Our target was a bacterial NIPSNAP family protein, with this sequence: MTHLLRKTLLGCGILSLILSFQTSQANAEEKATRFFEIRTYTTHPGKLDALHARFRDHTNRIFKKHGMQLVGYWTPTDEALKNNTLVYILAYKDQAARKKAWDAFRNDPDWKKAFQASREDGPIVKKVDSKFLTPTDYSPIK

We started from this antibody Fv: VH: QVQLVQSGAEVKKPGASVKVSCKASGYTFTSYAINWVRQAPGQGLEWMGEITPDFGDTYYDEKFQGRVTMTRDTSISTAYMELSRLRSDDTAVYYCARDDVSLLTTADYWGQGTTVTVSS VL: DIQMTQSPSFLSASVGDRVTITCRASQSVKNYLAWYQQKPEKAPKRLIYKASSLDSGVPSRFSGSGSGTEFTLTISSLQPEDFATYYCQQYGKAPWTFGQGTKLEIK

The two are predicted to dock like this:
């Protein structure tokens, strides 16, 4: 009785530990992997500073309000690009969350006001490229 | 190959509206601004406005504000320009054009033009 | 609006001539100026951007110069196919205004 009960409890404990470990690994991988978007803006001439000001003063706050995760913002070093180009990366839980966040963002009255105000001397952005990305298993950012 | 193909010629009466289409191919349609420019007979070029990339927000020259509407259908890569309350001095060739990129390898692209004649 | 004034409005020249067309802006557009060529019944074709940068595939006899408010398009040796109307356009401040055009005829 005691020997069989200990073997049964030990077997159940080991199986429970293995299942718990597998569940924890699956959950960790699920949480560790996000959906990414790299966006490249090309501005009209002389409008890069206005674009930076709009991001600094308005866009980034409103992005965070709607659940966009800010990964980073860069300018190219190439002379042909550095005065008209902004590159940035956002992260989301998944593609559905990205769609929902952007729909909410573009309809936000705070965003509409900031967008209108930033364009008093004309349009700012003349080209947008966007790519969706998933992280590799060796990426330090997931 | 980048192409912009516009709808055919239109004849309209004063007070009517016209809607010109511009079908794009050979590039990612939503990534670039689309401009509308017109040219009256024997006259120069006149910029009317643009549809910005991504979400398609518009910016119009003030003299067309209230009469012009620029839209697009991203499912068929087509931009539209609608001009209302037409007058005889709206008689012109209407062009769509993709905006320039400051890189040496990128060319500027224009549609073939759409003639709109406004007459009584 | 920034007004763009071209000079001359009409120009007659012979094959092989050096041709100069001038464009003046009512206020500074820095170097945000383009030159276009338009042949009858055709859409405009860009020749020059950023005042002096030659577009891809444009013959080297075309050149642009200037900044601020004064700009020049030069054709160093006029060819029969250069018979067209030429427009400058500023793109420094919306609306993106054009000059009135220069019609170039070949004698």
């Amino acid at each position: 009785m005691t020997h069989l009960l200990r073997k049964t409890l030990l077997g159940c404990g080991i199986l429970s530990l293995i299942l718990s470990f597998q569940t924890s690994q699956a959950n960790a991988e699920e949480k560790a992997t996000r959906f990414f978007e790299i966006r490249t803006y090309t501005t009209h001439p002389g409008k890069l500073d206005a674009l930076h000001a709009r991001f600094r003063d308005h866009t980034n706050r409103i992005f965070k309000k709607h659940g966009m995760q800010l990964v980073g913002y860069w300018t190219p070093t190439d002379e042909a690009l550095k005065n008209n180009t902004l590159v940035y990366i956002l992260a989301y839980k998944d593609q559905a969350a990205r769609k929902k966040a952007w729909d909410a963002f573009r309809n936000d009255p705070d965003w509409k006001k900031a967008f209108q105000a930033s364009r008093e001397d004309g349009p700012i952005v003349k080209k947008v490229d966007s790519k969706f990305l998933t992280p590799t298993d060796y990426s330090p950012i997931k | 190959q980048v192409q912009l193909v516009q709808s055919g010629a239109e004849v309209k009466k004063p007070g009517a509206s016209v809607k010109v289409s511009c079908k794009a191919s050979g590039y990612t349609f939503t990534s670039y601004a689309i401009n509308w420019v017109r040219q009256a007979p024997g006259q120069g070029l006149e910029w009317m406005g643009e549809i910005t990339p991504d979400f398609g927000d518009t910016y119009y020259d003030e003299k067309f504000q209230g009469r012009v509407t620029m839209t697009r259908d991203t499912s068929i890569s087509t931009a539209y320009m609608e001009l209302s309350r037409l007058r005889s001095d709206d008689t012109a060739v209407y062009y769509c054009a993709r905006d320039d990129v400051s890189l040496l390898t990128t060319a500027d692209y224009w549609g073939q033009g759409t003639t709109v004649t406004v007459s009584s | 609006d920034i007004q763009m004034t071209q000079s001359p409005s009409f120009l007659s020249a012979s094959v092989g001539d050096r041709v100069t067309i001038t464009c003046r802006a009512s206020q500074s557009v820095k170097n945000y100026l383009a030159w276009y060529q338009q042949k009858p019944e055709k859409a405009p074709k860009r020749l020059i951007y950023k005042a002096s940068s030659l577009d891809s595939g444009v013959p080297s006899r075309f050149s642009g110069s200037g900044s601020g408010t004064e700009f020049t398009l030069t054709i160093s040796s006029l060819q029969p196919e250069d018979f067209a109307t030429y427009y400058c356009q500023q793109y420094g401040k919306a609306p993106w205004t054009f000059g009135q055009g220069t019609k170039l005829e070949i004698k």

Nothing was measured in a lab, so every structure and outcome you'll meet here came from computation.

The first mutant was HC Asp54His (HC and LC are the antibody's heavy and light chains, each numbered sequentially), and it was predicted to bind far worse than the starting design, our initial template. This CDR-H2 aspartate had formed a salt bridge with target Arg39 and rested against target Val128. With histidine, the antibody could not be placed reliably, plausibly because a bulkier, mostly neutral ring made a poor partner for arginine.

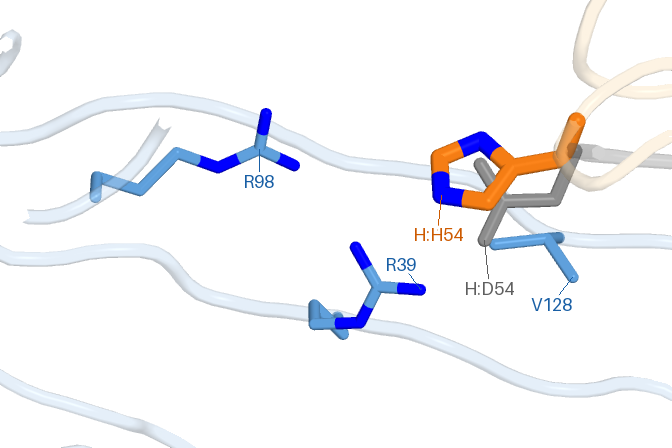
HC Asp54His is shown with the old side chain in gray, the new one in orange, and target Arg39, Arg98 and Val128 in blue. The close-ups each come from a single predicted structure, whose polar contacts are dashed; only those that persist from model to model count as bonds in the text.

Next came HC Val101Asp + Leu103Pro, in CDR-H3, which ranked higher. Leucine had only grazed target Ala80, whereas proline settled against target Leu81; the new aspartate just brushed target Lys127. HC Asp99 also gained a salt bridge to target Lys126, although HC Ala33 stopped packing against that lysine and HC Glu50 lost its hydrogen bond to target His44. We couldn't credit either substitution alone, and both entered the template.

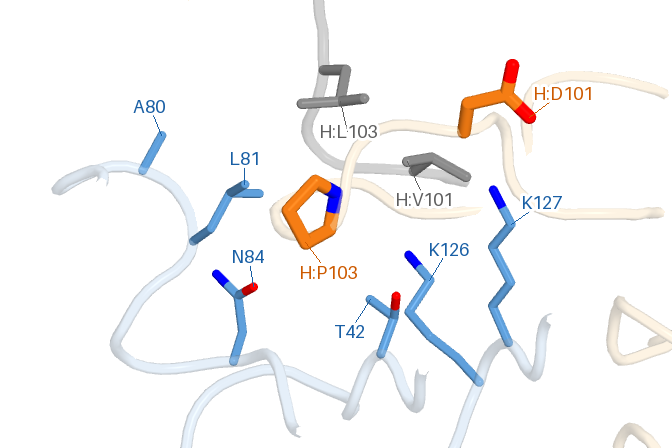
HC Val101Asp + Leu103Pro appears near target Ala80, Leu81, Lys126 and Lys127, with the old binder overlaid on the new pose.

HC Tyr59Leu underperformed badly in silico. The CDR-H2 tyrosine had lain across target Arg119, Gly122 and Pro123, hydrogen-bonding to the glycine's backbone. Leucine offered neither a flat ring nor a hydroxyl, which may be why no convincing complex emerged.

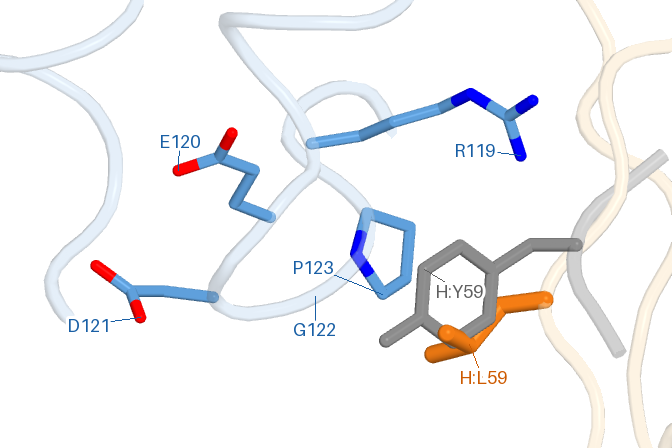
HC Tyr59Leu is seen beside the target stretch from Arg119 to Pro123.

Back in CDR-H3, HC Pro103His ranked far lower. Packing against target Leu81 gave way to a backbone hydrogen bond with target Lys126, and HC Asp99 lost its bridge to that lysine. HC Glu50 regained its bond to target His44, but that evidently wasn't enough. Perhaps the rigid proline had held the loop in a useful shape.

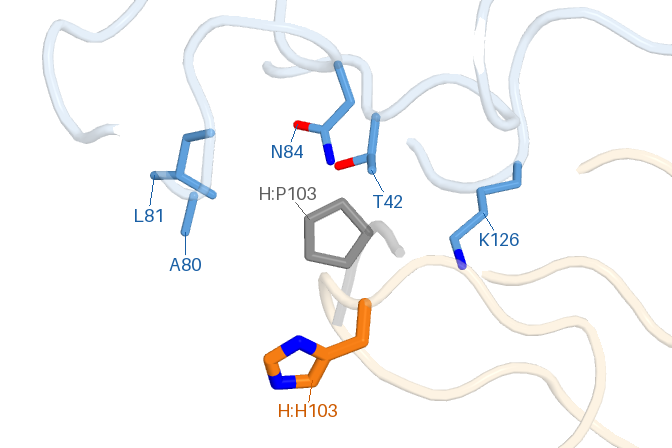
HC Pro103His is drawn with target Thr42, Ala80, Leu81, Asn84 and Lys126.

HC Glu50Thr + Pro103Lys was predicted to bind much worse. It replaced both the CDR-H2 glutamate lying against target Pro123 and the proline touching target Leu81. The resulting arrangement was too uncertain to read, so we couldn't divide the blame.

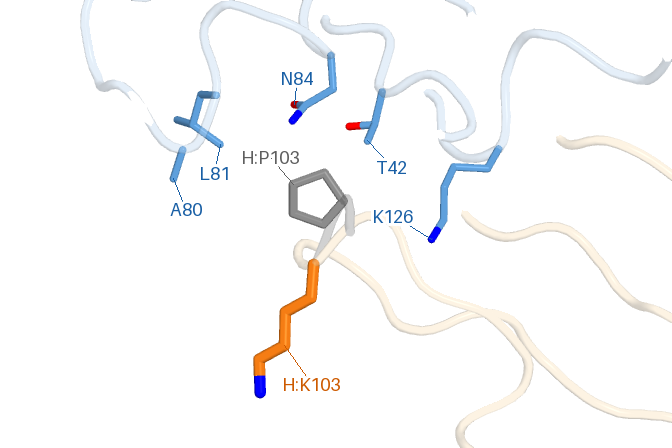
HC Pro103Lys is overlaid on the earlier design's pose, near target Ala80, Leu81, Asn84 and Lys126.

With HC Thr105Trp, the design ranked lower. The backbone of this CDR-H3 threonine had hydrogen-bonded to target Lys126, while tryptophan found no lasting partner. HC Asp99 also lost its packing and salt bridge with that lysine, suggesting that the large ring disturbed the loop around it.

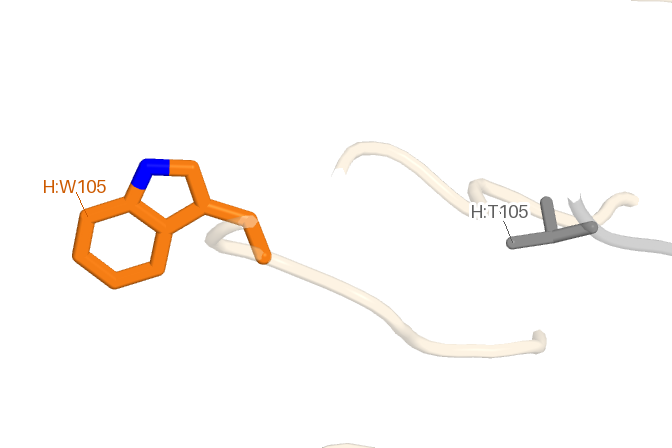
HC Thr105Trp is shown with the old binder superimposed on the new pose.

HC Ser102Arg + LC Tyr91Ser underperformed by a wide margin in silico. The serine had scarcely reached target Lys126, and the arginine now bonded to it through its backbone. HC Asp101 gained a bridge to target Lys127, and HC Glu50 a bond to target His44. In CDR-L3, however, the tyrosine's packing against target Pro45 dwindled to a glancing touch. Losing that ring may have outweighed the polar gains, though neither substitution was tried alone.

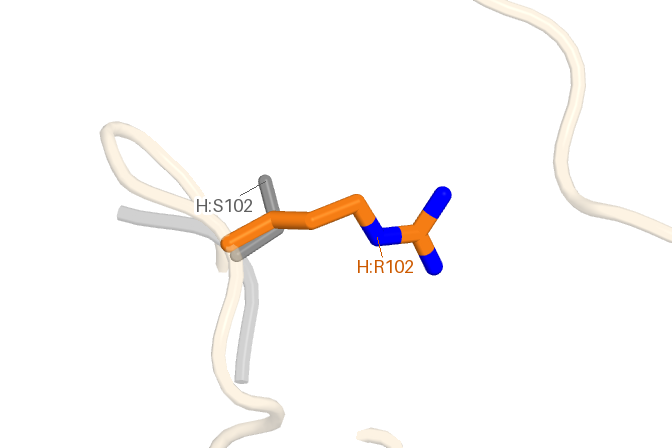
Here is HC Ser102Arg in close-up.

HC Thr58Ala + Pro103Lys was predicted to bind worse. Alanine kept the hydrogen bond from CDR-H2 to target Arg119, which needed only backbone atoms. Lysine gave up the proline's contact with target Leu81 and found no stable replacement. That seemed the likelier cost, and it wasn't offset by HC Phe55 reaching target Trp111 and Phe115 or HC Asp101 pairing with target Lys127.

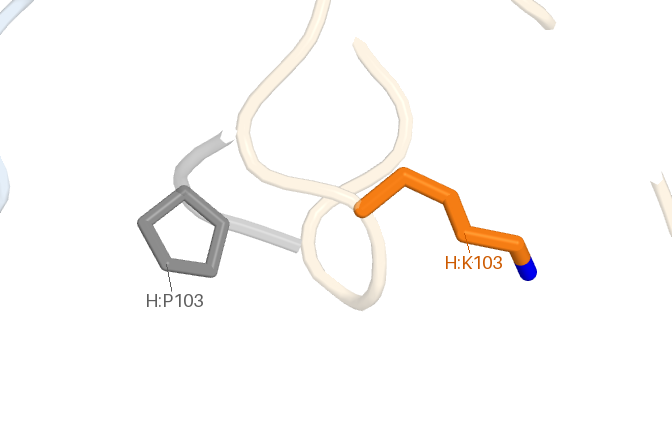
HC Pro103Lys appears with the old binder laid over the new pose.

HC Phe55Gln ranked much lower. This CDR-H2 ring had nestled against Trp102 and Arg106 in a target helix, and glutamine kept only the tryptophan contact. Both target side chains present broad, flat faces, which probably suited an aromatic ring better than a flexible amide.

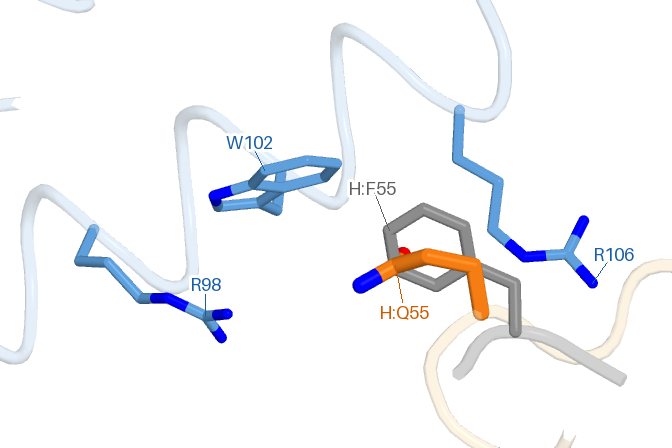
HC Phe55Gln is drawn alongside target Arg98, Trp102 and Arg106.

In the same loop, HC Pro53Phe was predicted to bind far worse. Proline had fitted along target Val125 through Val128, where CDR-H1 also paired with the target backbone to backbone. Phenylalanine left no trustworthy binding mode, possibly because it couldn't fit where the chains ran so close.

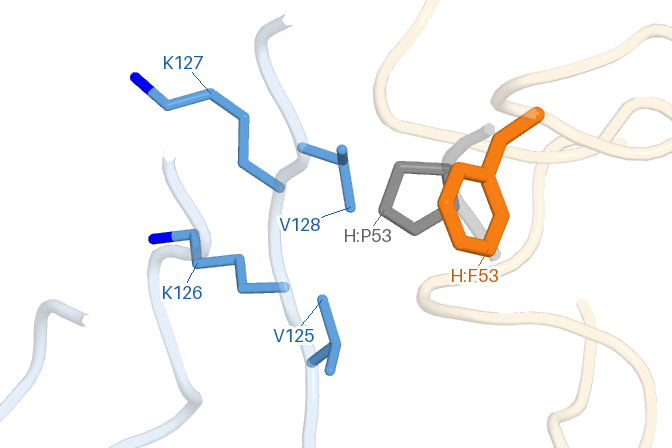
HC Pro53Phe is shown with target Val125, Lys126, Lys127 and Val128.

HC Asp54Ser + LC Tyr32Phe underperformed in silico. The CDR-L1 ring still leaned on target Pro45 without its hydroxyl. Serine, though, lost the bridge to target Arg39 and hardly reached target Val128. Recall that histidine had removed the same negative charge; together, these mutants suggested that it mattered, although the LC substitution could have contributed here.

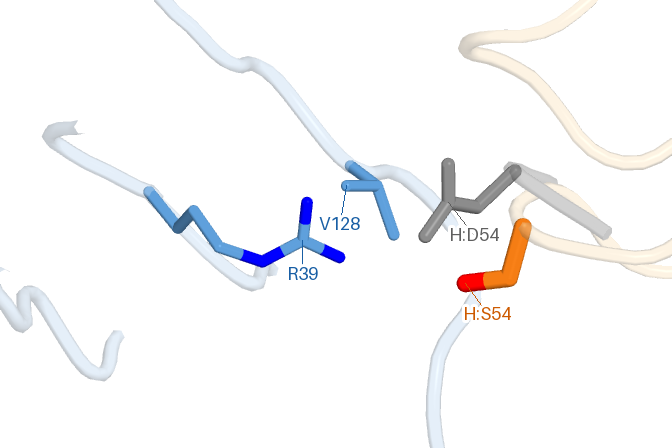
HC Asp54Ser appears with target Arg39 and Val128.

HC Thr105Ser outperformed the template in silico and took its place. Serine, smaller by a methyl group, kept the backbone bond to target Lys126. The gains came elsewhere: HC Asp101 bridged to target Lys127, HC Pro103 added packing against target Ala80, and HC Glu50 recovered its bond to target His44. HC Asp99 lost its packing with target Lys126 but kept the salt bridge. Given the tryptophan result, a small side chain here may have let the loop settle.

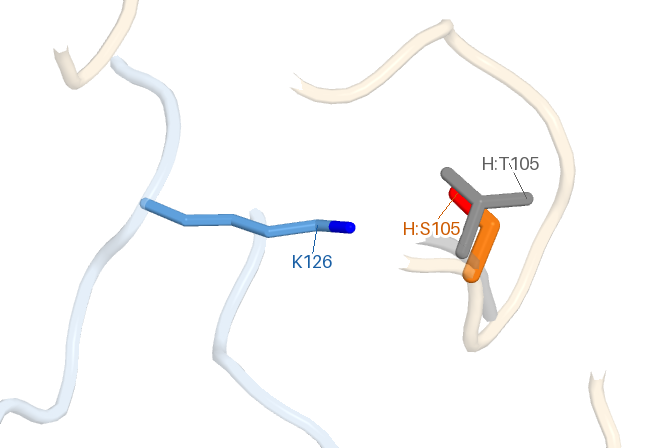
HC Thr105Ser is seen next to target Lys126.

LC Ala94Phe, in CDR-L3, was predicted to bind better and was carried into the template. Alanine had merely skimmed target Asp121, Gly122 and Pro123, whereas phenylalanine lay against target His44, Gly122 and Pro123. Nearby LC Trp96 gave up its own contacts with that histidine and proline, so the new ring apparently took over the patch and covered it more effectively.

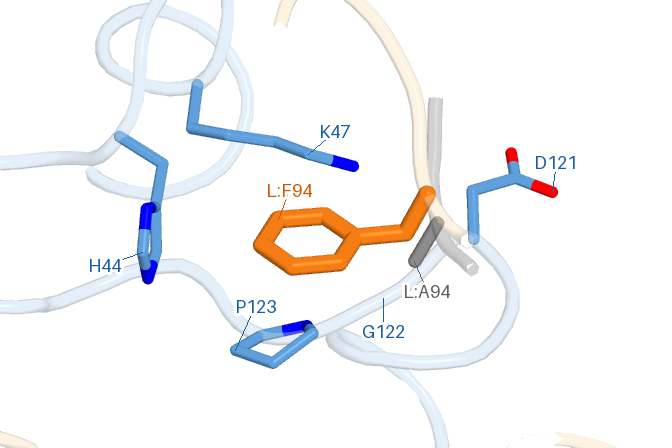
LC Ala94Phe is drawn among target His44, Lys47, Asp121, Gly122 and Pro123.

HC Pro53Val ranked far lower than this new template. Proline's close fit along target Val125 through Val128 gave way to a complex that couldn't be modelled with confidence. Since valine is similar in size, bulk alone couldn't explain both substitutions at this position; proline's constraint on the backbone probably mattered.

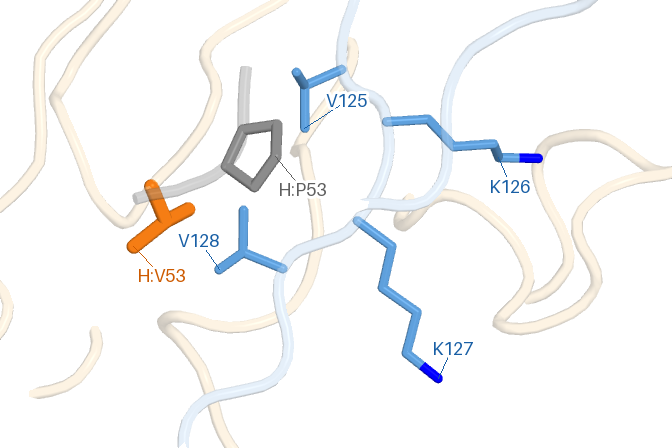
HC Pro53Val appears beside the target segment from Val125 to Val128.

HC Thr58Trp + Asp99Tyr underperformed heavily in silico. Tryptophan kept the backbone bond to target Arg119 and added packing there, tyrosine pressed against target His44 and Lys126, and further packing appeared elsewhere. But the aspartate's salt bridge to target Lys126 was gone. That may have been the cost, though the contacts didn't settle which substitution was responsible.

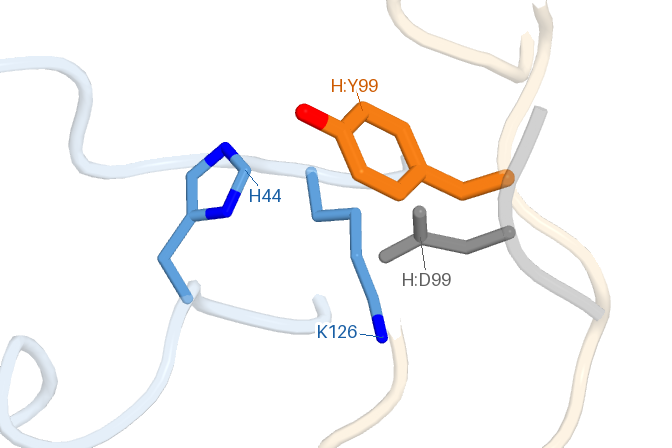
HC Asp99Tyr is shown with target His44 and Lys126.

So the best design overall carried HC Val101Asp + Leu103Pro + Thr105Ser together with LC Ala94Phe. It ranked far higher than the start, and its interface was predicted with confidence.

This was its sequence: VH: QVQLVQSGAEVKKPGASVKVSCKASGYTFTSYAINWVRQAPGQGLEWMGEITPDFGDTYYDEKFQGRVTMTRDTSISTAYMELSRLRSDDTAVYYCARDDDSPLSTADYWGQGTTVTVSS VL: DIQMTQSPSFLSASVGDRVTITCRASQSVKNYLAWYQQKPEKAPKRLIYKASSLDSGVPSRFSGSGSGTEFTLTISSLQPEDFATYYCQQYGKFPWTFGQGTKLEIK

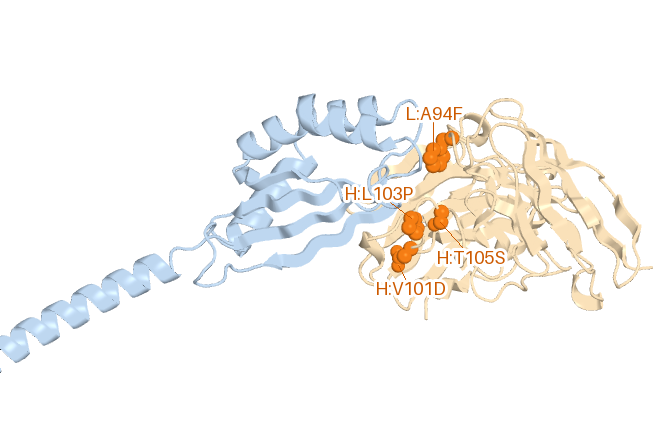
The whole final complex shows the target in pale blue, the binder in pale orange, and the side chains that differ from the start as orange spheres.

What, then, did this target want from a binder? The predictions favored acidic side chains facing its positive charges: HC Asp54 at target Arg39, HC Asp99 at target Lys126 and, less certainly, HC Asp101 at target Lys127. They favored proline at HC 53, beside the backbone pairing made by HC Ser31 and Ala33, and again at HC 103 against target Ala80 and Leu81, with a small serine at HC 105.

They also favored aromatic rings: HC Phe55 against target Trp102, Phe105 and Arg106, HC Tyr59 and LC Phe94 around target Gly122 and Pro123, and probably LC Tyr91 on target Pro45. They argued against trading away those rings or charges, replacing either proline, or adding bulk at HC 105. And when a mutant gave up one of those features, extra contacts elsewhere did not rescue its predicted binding.